# Side-chain changes in a nanobody against a rhodanese

The nanobody covers a surface of rhodanese from a Chromatiales bacterium that consists of a highly charged helix near the N-terminus, the loop that follows it, and a few residues from later in the chain. All structures and binding outcomes described here come from prediction, and none has been measured.

Target sequence: MKLKLGSKELVARAEREIETLTPGEVNERIGKEDVLLIDVRDYRELKKEGKIAGSINVPRGLLEFWIDPDSPYYKDFFDQAEEIIFHCALGLRSALAAQTVRKMGFENVSHMGGGFSQWVEDIGQVESVEK

Starting binder sequence: DVQLVESGGGSVQAGGSLRLSCAASGRTSDLKVLAWFRQAPGKEREFVVAIWLKIDITSYADSVKGRFTISVDNAKDTVYLQMNSLKPEDTAVYYCAASDQYGLLESSFQYWGLGTQVTVSS

Numbering is sequential along each chain and follows no antibody scheme. Initially, the binder's CDR2 and nearby framework meet the target helix between Lys8 and Arg16, while CDR3 runs along its end to target Thr22 and reaches Gly113 and Gly114. Each step is compared with the parent sequence, the best design up to that point.

## Step 1: p.Ser108Asn

With p.Ser108Asn introduced, the predicted affinity of the binder for the target rises. Ser108 in CDR3 has no stable target contact, whereas asparagine hydrogen-bonds to the backbone of target Thr20. Its longer reach probably accounts for the gain, even though binder Leu105 loses its contact with target Ile18. The change enters the parent sequence.

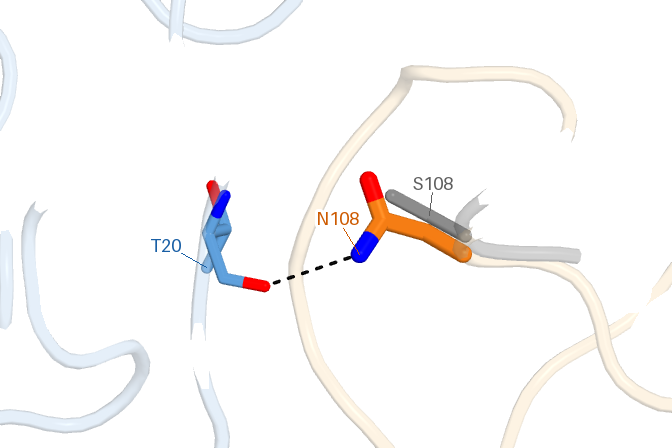
Close-up of p.Ser108Asn with target Thr20, showing the old side chain in gray, the new one in orange and the target in blue. Throughout, dashed lines are the polar contacts of just the one model drawn; the text counts only contacts that most of the models share.

## Step 2: p.Gly103Ser

If we introduce p.Gly103Ser, we see much looser predicted binding. Gly103 in CDR3 only grazes target Glu15 and Thr20, yet the serine variant cannot be placed reliably on the target. The loop may need glycine's small size or its unusual backbone freedom. Glycine stays.

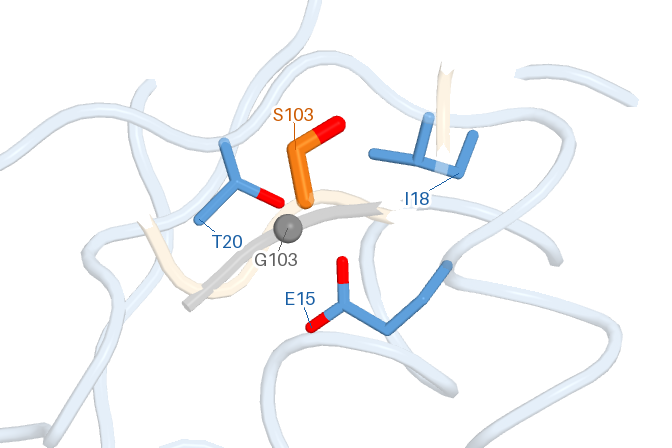
The p.Gly103Ser change with target Glu15, Ile18 and Thr20.

## Step 3: p.Lys32Leu

Modelled binding after p.Lys32Leu deteriorates. Lys32 in CDR1 brushes target Gln118, and leucine finds no lasting partner. Elsewhere, binder Leu104 gains a backbone hydrogen bond with target Glu15, and binder Leu105 regains target Ile18. These contacts do not explain the decline, and the change is dropped.

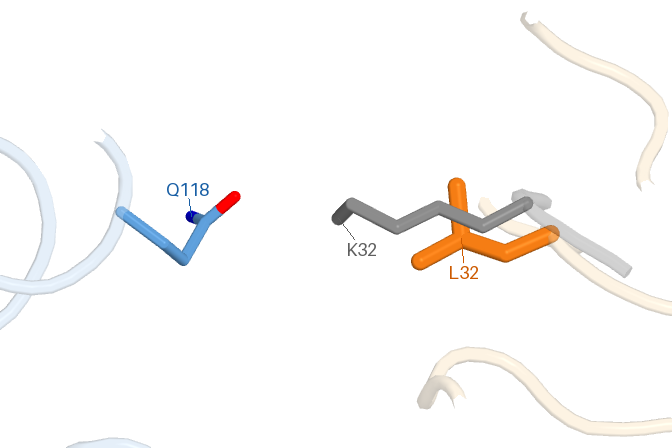
The p.Lys32Leu change with target Gln118.

## Step 4: p.Ser59Asn

With p.Ser59Asn in place, computed affinity falls. Ser59 in CDR2 hydrogen-bonds to target Glu9 and Arg16. Asparagine keeps the bond to Arg16 and rests against target Ala12 but loses Glu9, which forms a salt bridge with binder Lys65. The small hydroxyl seems better suited to linking these charged helix residues, and serine is retained.

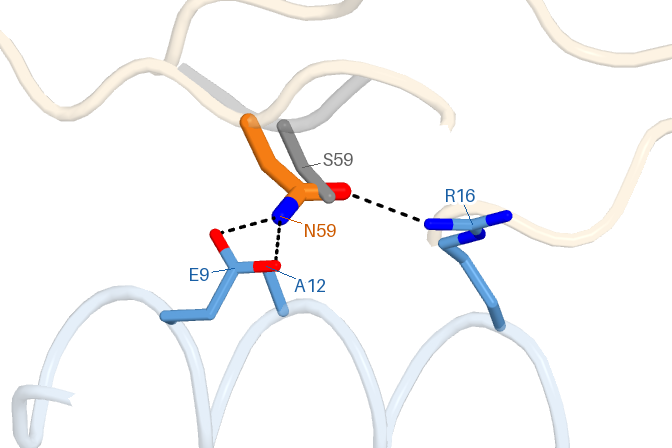
The p.Ser59Asn change with target Glu9, Ala12 and Arg16.

## Step 5: p.Tyr102Asn

Introducing p.Tyr102Asn gives far looser binding in the model. Tyr102 in CDR3 lies against target Gly113 and Gly114, while asparagine only skims these residues and target Thr20. Glycines leave the backbone exposed, and a broad ring probably covers it better than a short amide can. Tyrosine stays.

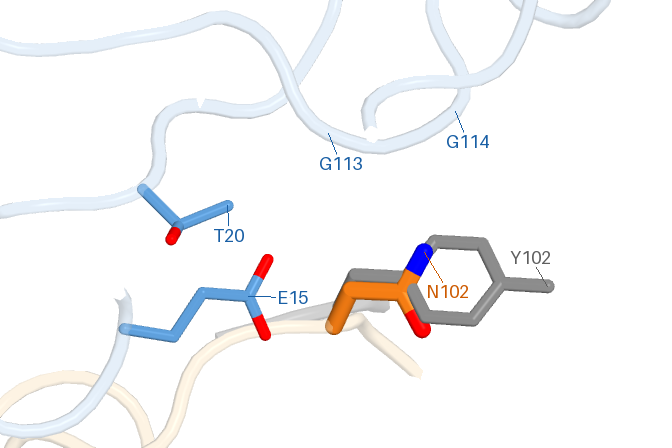
The p.Tyr102Asn change with target Glu15, Thr20, Gly113 and Gly114.

## Step 6: p.Gly103Thr/p.Asn108Pro

After p.Gly103Thr/p.Asn108Pro, predicted binding deteriorates sharply. In the parent CDR3, Gly103 lightly touches target Glu15 and Thr20, and Asn108 bonds to the Thr20 backbone; the variant has no dependable bound structure. Threonine adds a branched side chain, and proline restricts the backbone and cannot donate a hydrogen bond. Either could be responsible, and neither is kept.

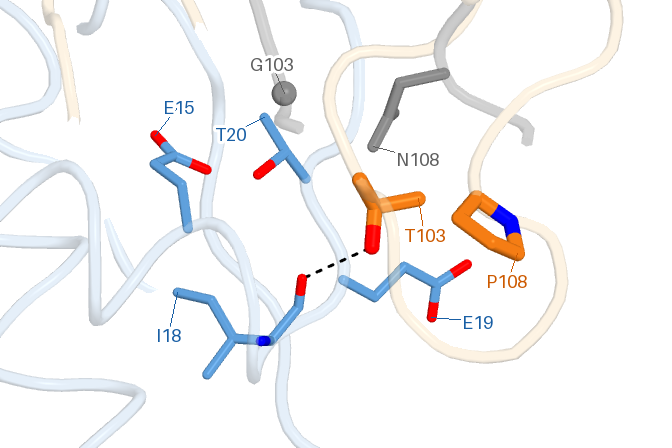
The p.Gly103Thr/p.Asn108Pro changes with target Glu15, Ile18, Glu19 and Thr20.

## Step 7: p.Tyr102Trp/p.Leu105Phe

With p.Tyr102Trp/p.Leu105Phe introduced, expected affinity falls steeply. In the parent CDR3, Tyr102 covers target Gly113 and Gly114, and Leu105 lies along target Arg16, Glu17 and Glu19. The variant's position on the target is uncertain. Extra bulk may fit poorly at either site, but the effects cannot be separated. Both changes are discarded.

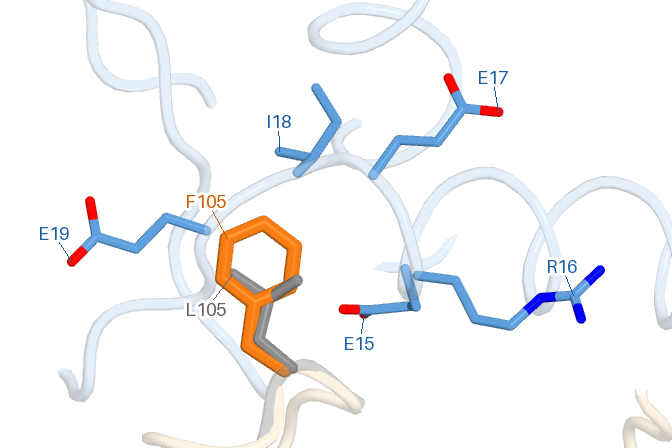
The p.Leu105Phe change with target Glu15 through Glu19.

## Step 8: p.Leu105Asp

If we introduce p.Leu105Asp, the prediction is much looser binding. Leucine's contacts with target Arg16, Glu17 and Glu19 give way to a complex too uncertain to interpret. Aspartate offers less nonpolar surface and would bring a negative charge near the target glutamates, so lost packing and repulsion are both plausible causes. Leucine remains in CDR3.

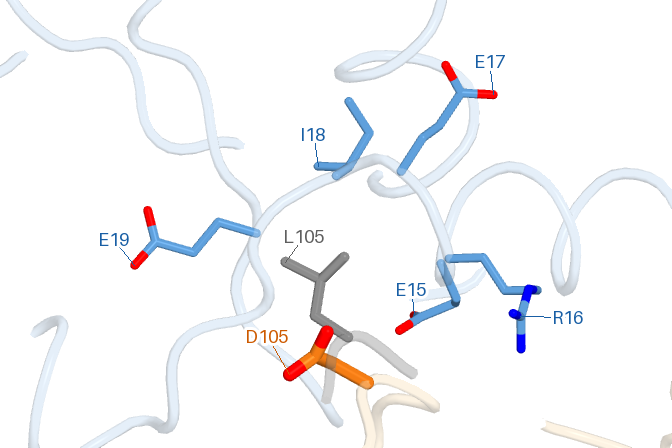
The p.Leu105Asp change with target Glu15 through Glu19.

## Step 9: p.Gly103Leu/p.Leu105Val

Computed binding after p.Gly103Leu/p.Leu105Val deteriorates greatly, and no reliable arrangement emerges. Within CDR3, leucine at 103 may crowd the space near target Glu15 and Thr20, while the shorter valine at 105 may cover less of target Arg16, Glu17 and Glu19. Step 2 suggests that losing glycine could suffice, but valine is not tested alone. The parent sequence stands.

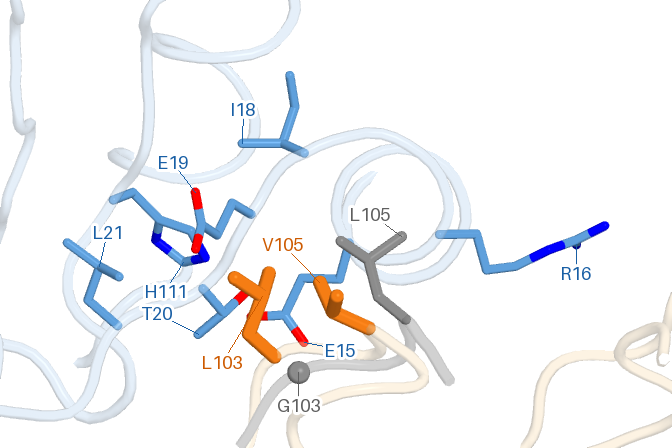
The p.Gly103Leu/p.Leu105Val variant laid onto the parent's pose, with target Glu15, Arg16, Ile18, Glu19, Thr20, Leu21 and His111.

## Step 10: p.Ser59Arg

With p.Ser59Arg introduced, modelled affinity drops sharply. Serine links target Glu9 and Arg16, whereas the arginine variant cannot be positioned with confidence. Together with step 4, this suggests that the CDR2 site has little room, and arginine may also be repelled by target Arg16. The change is not kept.

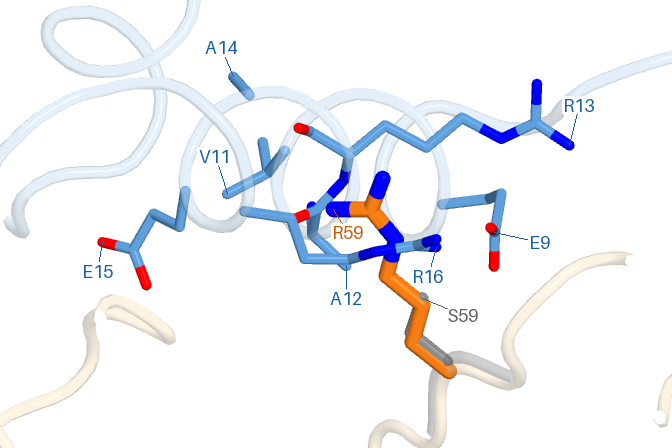
The p.Ser59Arg variant laid onto the parent's pose, with target Glu9 and Val11 through Arg16.

## Step 11: p.Trp52Leu/p.Ile55Leu

Introducing p.Trp52Leu/p.Ile55Leu gives tighter predicted binding. In CDR2, Trp52 rests against target Glu15, which leucine only grazes, and residue 55 touches target Lys8 and Leu92 lightly both before and after. The new contacts come from binder Asp56, which forms a backbone hydrogen bond and a salt bridge with target Lys8. The pair may let the loop settle closer to that lysine, although neither change can be credited alone. Both are carried forward.

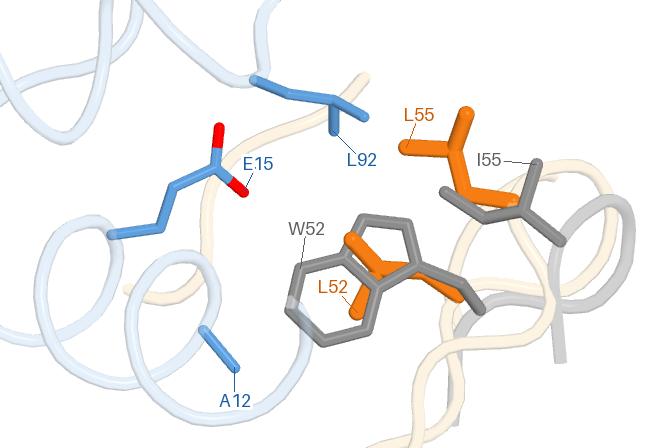
The p.Trp52Leu/p.Ile55Leu changes with target Ala12, Glu15 and Leu92.

## Step 12: p.Leu105Lys

Predicted binding after p.Leu105Lys remains comparable. In the current parent, Leu105 of CDR3 spans target Arg16 through Glu19. Lysine keeps Glu17 and Glu19 and forms a salt bridge with the latter, while the backbones of binder Gly103 and Leu104 gain hydrogen bonds to target Glu15. These polar gains appear to balance the lost packing. The parent keeps leucine.

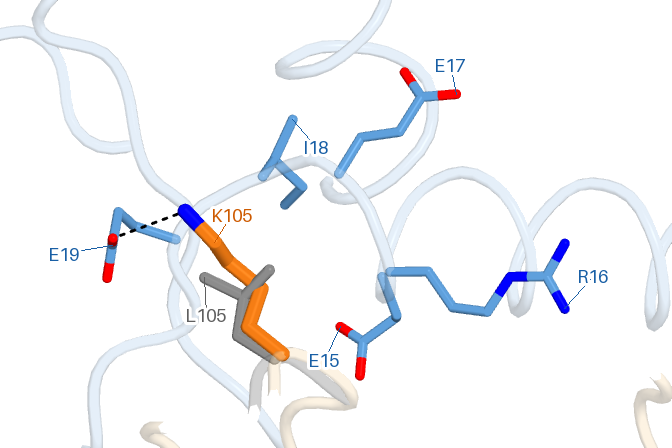
The p.Leu105Lys change with target Glu15 through Glu19.

## Step 13: p.Ile57Trp

With p.Ile57Trp introduced, computed affinity rises. Ile57 in CDR2 contacts only target Lys8, whereas tryptophan lies across Lys8 and Glu9 and hydrogen-bonds to Glu9. The indole probably suits this site because it can cover the aliphatic stems of charged residues while offering an NH donor.

Nearby, binder Leu52 settles against target Ala12, and the backbone of binder Leu55 bonds to target Lys8, while binder Asp56 loses its hydrogen bond and salt bridge to that lysine. The change joins the parent sequence.

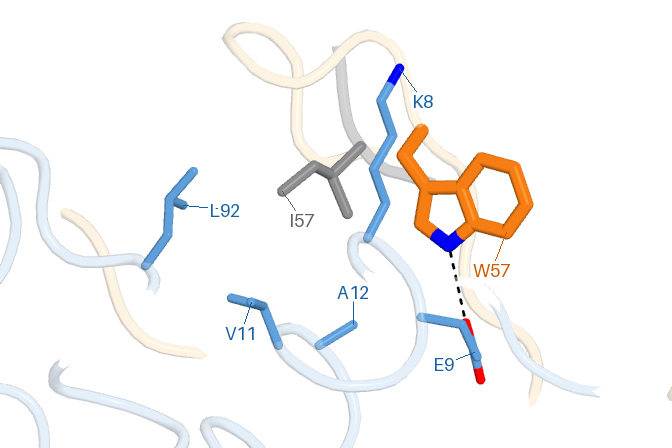
The p.Ile57Trp change with target Lys8, Glu9, Val11, Ala12 and Leu92.

## Step 14: p.Leu55Met

If we introduce p.Leu55Met, modelled binding holds steady. The CDR2 side chain trades contact with target Leu92 for contact with target Lys8, and its backbone hydrogen bond to Lys8 persists. That bond needs no particular side chain, which may explain the tolerance. Leucine is retained.

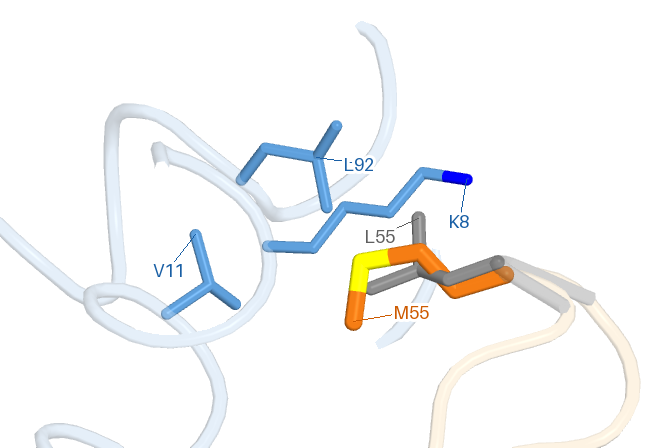
The p.Leu55Met change with target Lys8, Val11 and Leu92.

## Step 15: p.Leu52Met

Expected binding after p.Leu52Met stays about the same. Both side chains reach from CDR2 to target Ala12, whose methyl group seems equally well served by either medium-sized nonpolar partner. The parent sequence is unchanged.

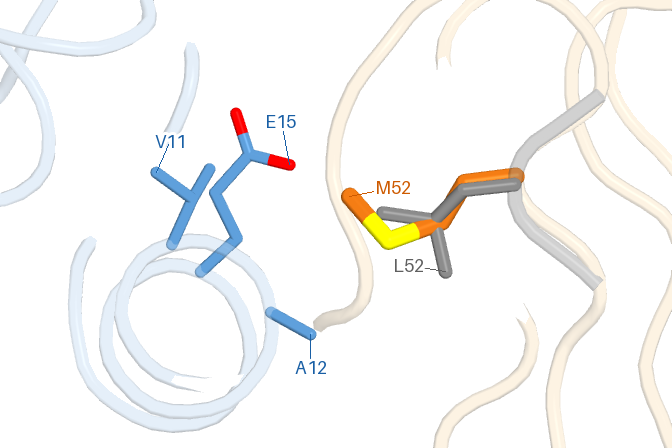
The p.Leu52Met change with target Val11, Ala12 and Glu15.

## Step 16: p.Tyr102Met/p.Asn108Gln

With p.Tyr102Met/p.Asn108Gln introduced, predicted affinity falls steeply. In CDR3, Met102 gives up tyrosine's contact with target Gly113 and Gly114 and only brushes target Thr20. Binder Gln108 preserves the bond to the Thr20 backbone and adds packing against target Glu19 and Thr20.

Elsewhere, binder Leu52 loses target Ala12, and binder Leu55 loses its bond to target Lys8 and its contact with Leu92. Binder Trp57 gains target Val11 and Leu92, and binder Leu105 forms a backbone hydrogen bond with target Glu15. Loss of the ring is a plausible cause given step 5, but neither change is isolated, and neither is kept.

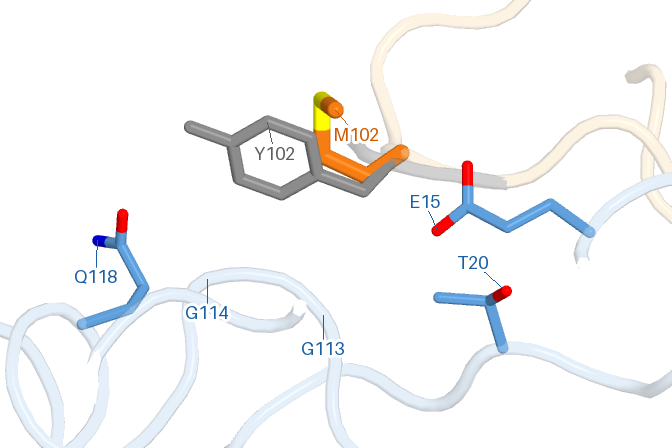
The p.Tyr102Met change with target Glu15, Thr20, Gly113, Gly114 and Gln118.

## The design with p.Trp52Leu/p.Ile55Leu/p.Ile57Trp/p.Ser108Asn

The best design overall carries the changes from steps 1, 11 and 13. It is predicted to bind far better than the starting sequence, and its interface is modelled with confidence.

Final binder sequence: DVQLVESGGGSVQAGGSLRLSCAASGRTSDLKVLAWFRQAPGKEREFVVAILLKLDWTSYADSVKGRFTISVDNAKDTVYLQMNSLKPEDTAVYYCAASDQYGLLESNFQYWGLGTQVTVSS

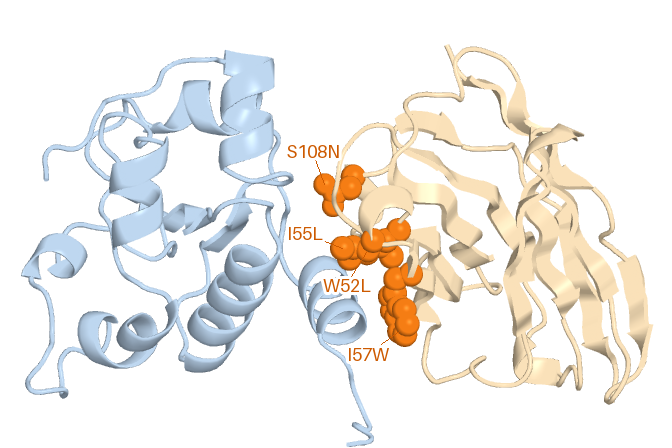
The whole final complex, with the target in pale blue, the binder in pale orange and the side chains that differ from the start as orange spheres.

## What this target wants from a binder

Along the target helix, the predictions favor tryptophan at binder position 57, over target Lys8 and Glu9, and a small hydrogen-bonding serine at 59, between target Glu9 and Arg16. Medium-sized nonpolar residues suit binder positions 52 and 55, where leucine and methionine fare alike. The framework contributes Phe47 against target Arg16 and a salt bridge from Asp62 to target Arg13, though neither position is varied.

In CDR3, the predictions favor Tyr102 over target Gly113 and Gly114, glycine at 103, and an asparagine at 108 that reaches the backbone of target Thr20. Binder position 105 accepts leucine or lysine beside the target glutamates. Binder Gln101 and Leu104, also unvaried, add packing against target Thr22 and the helix, respectively.

The single changes most strongly disfavored in the binder are arginine at 59, asparagine at 102, serine at 103 and aspartate at 105, with smaller penalties for leucine at 32 and asparagine at 59. The predictions thus argue against adding bulk at 59 or 103, removing the ring at 102, or placing a negative charge beside target Glu17 and Glu19.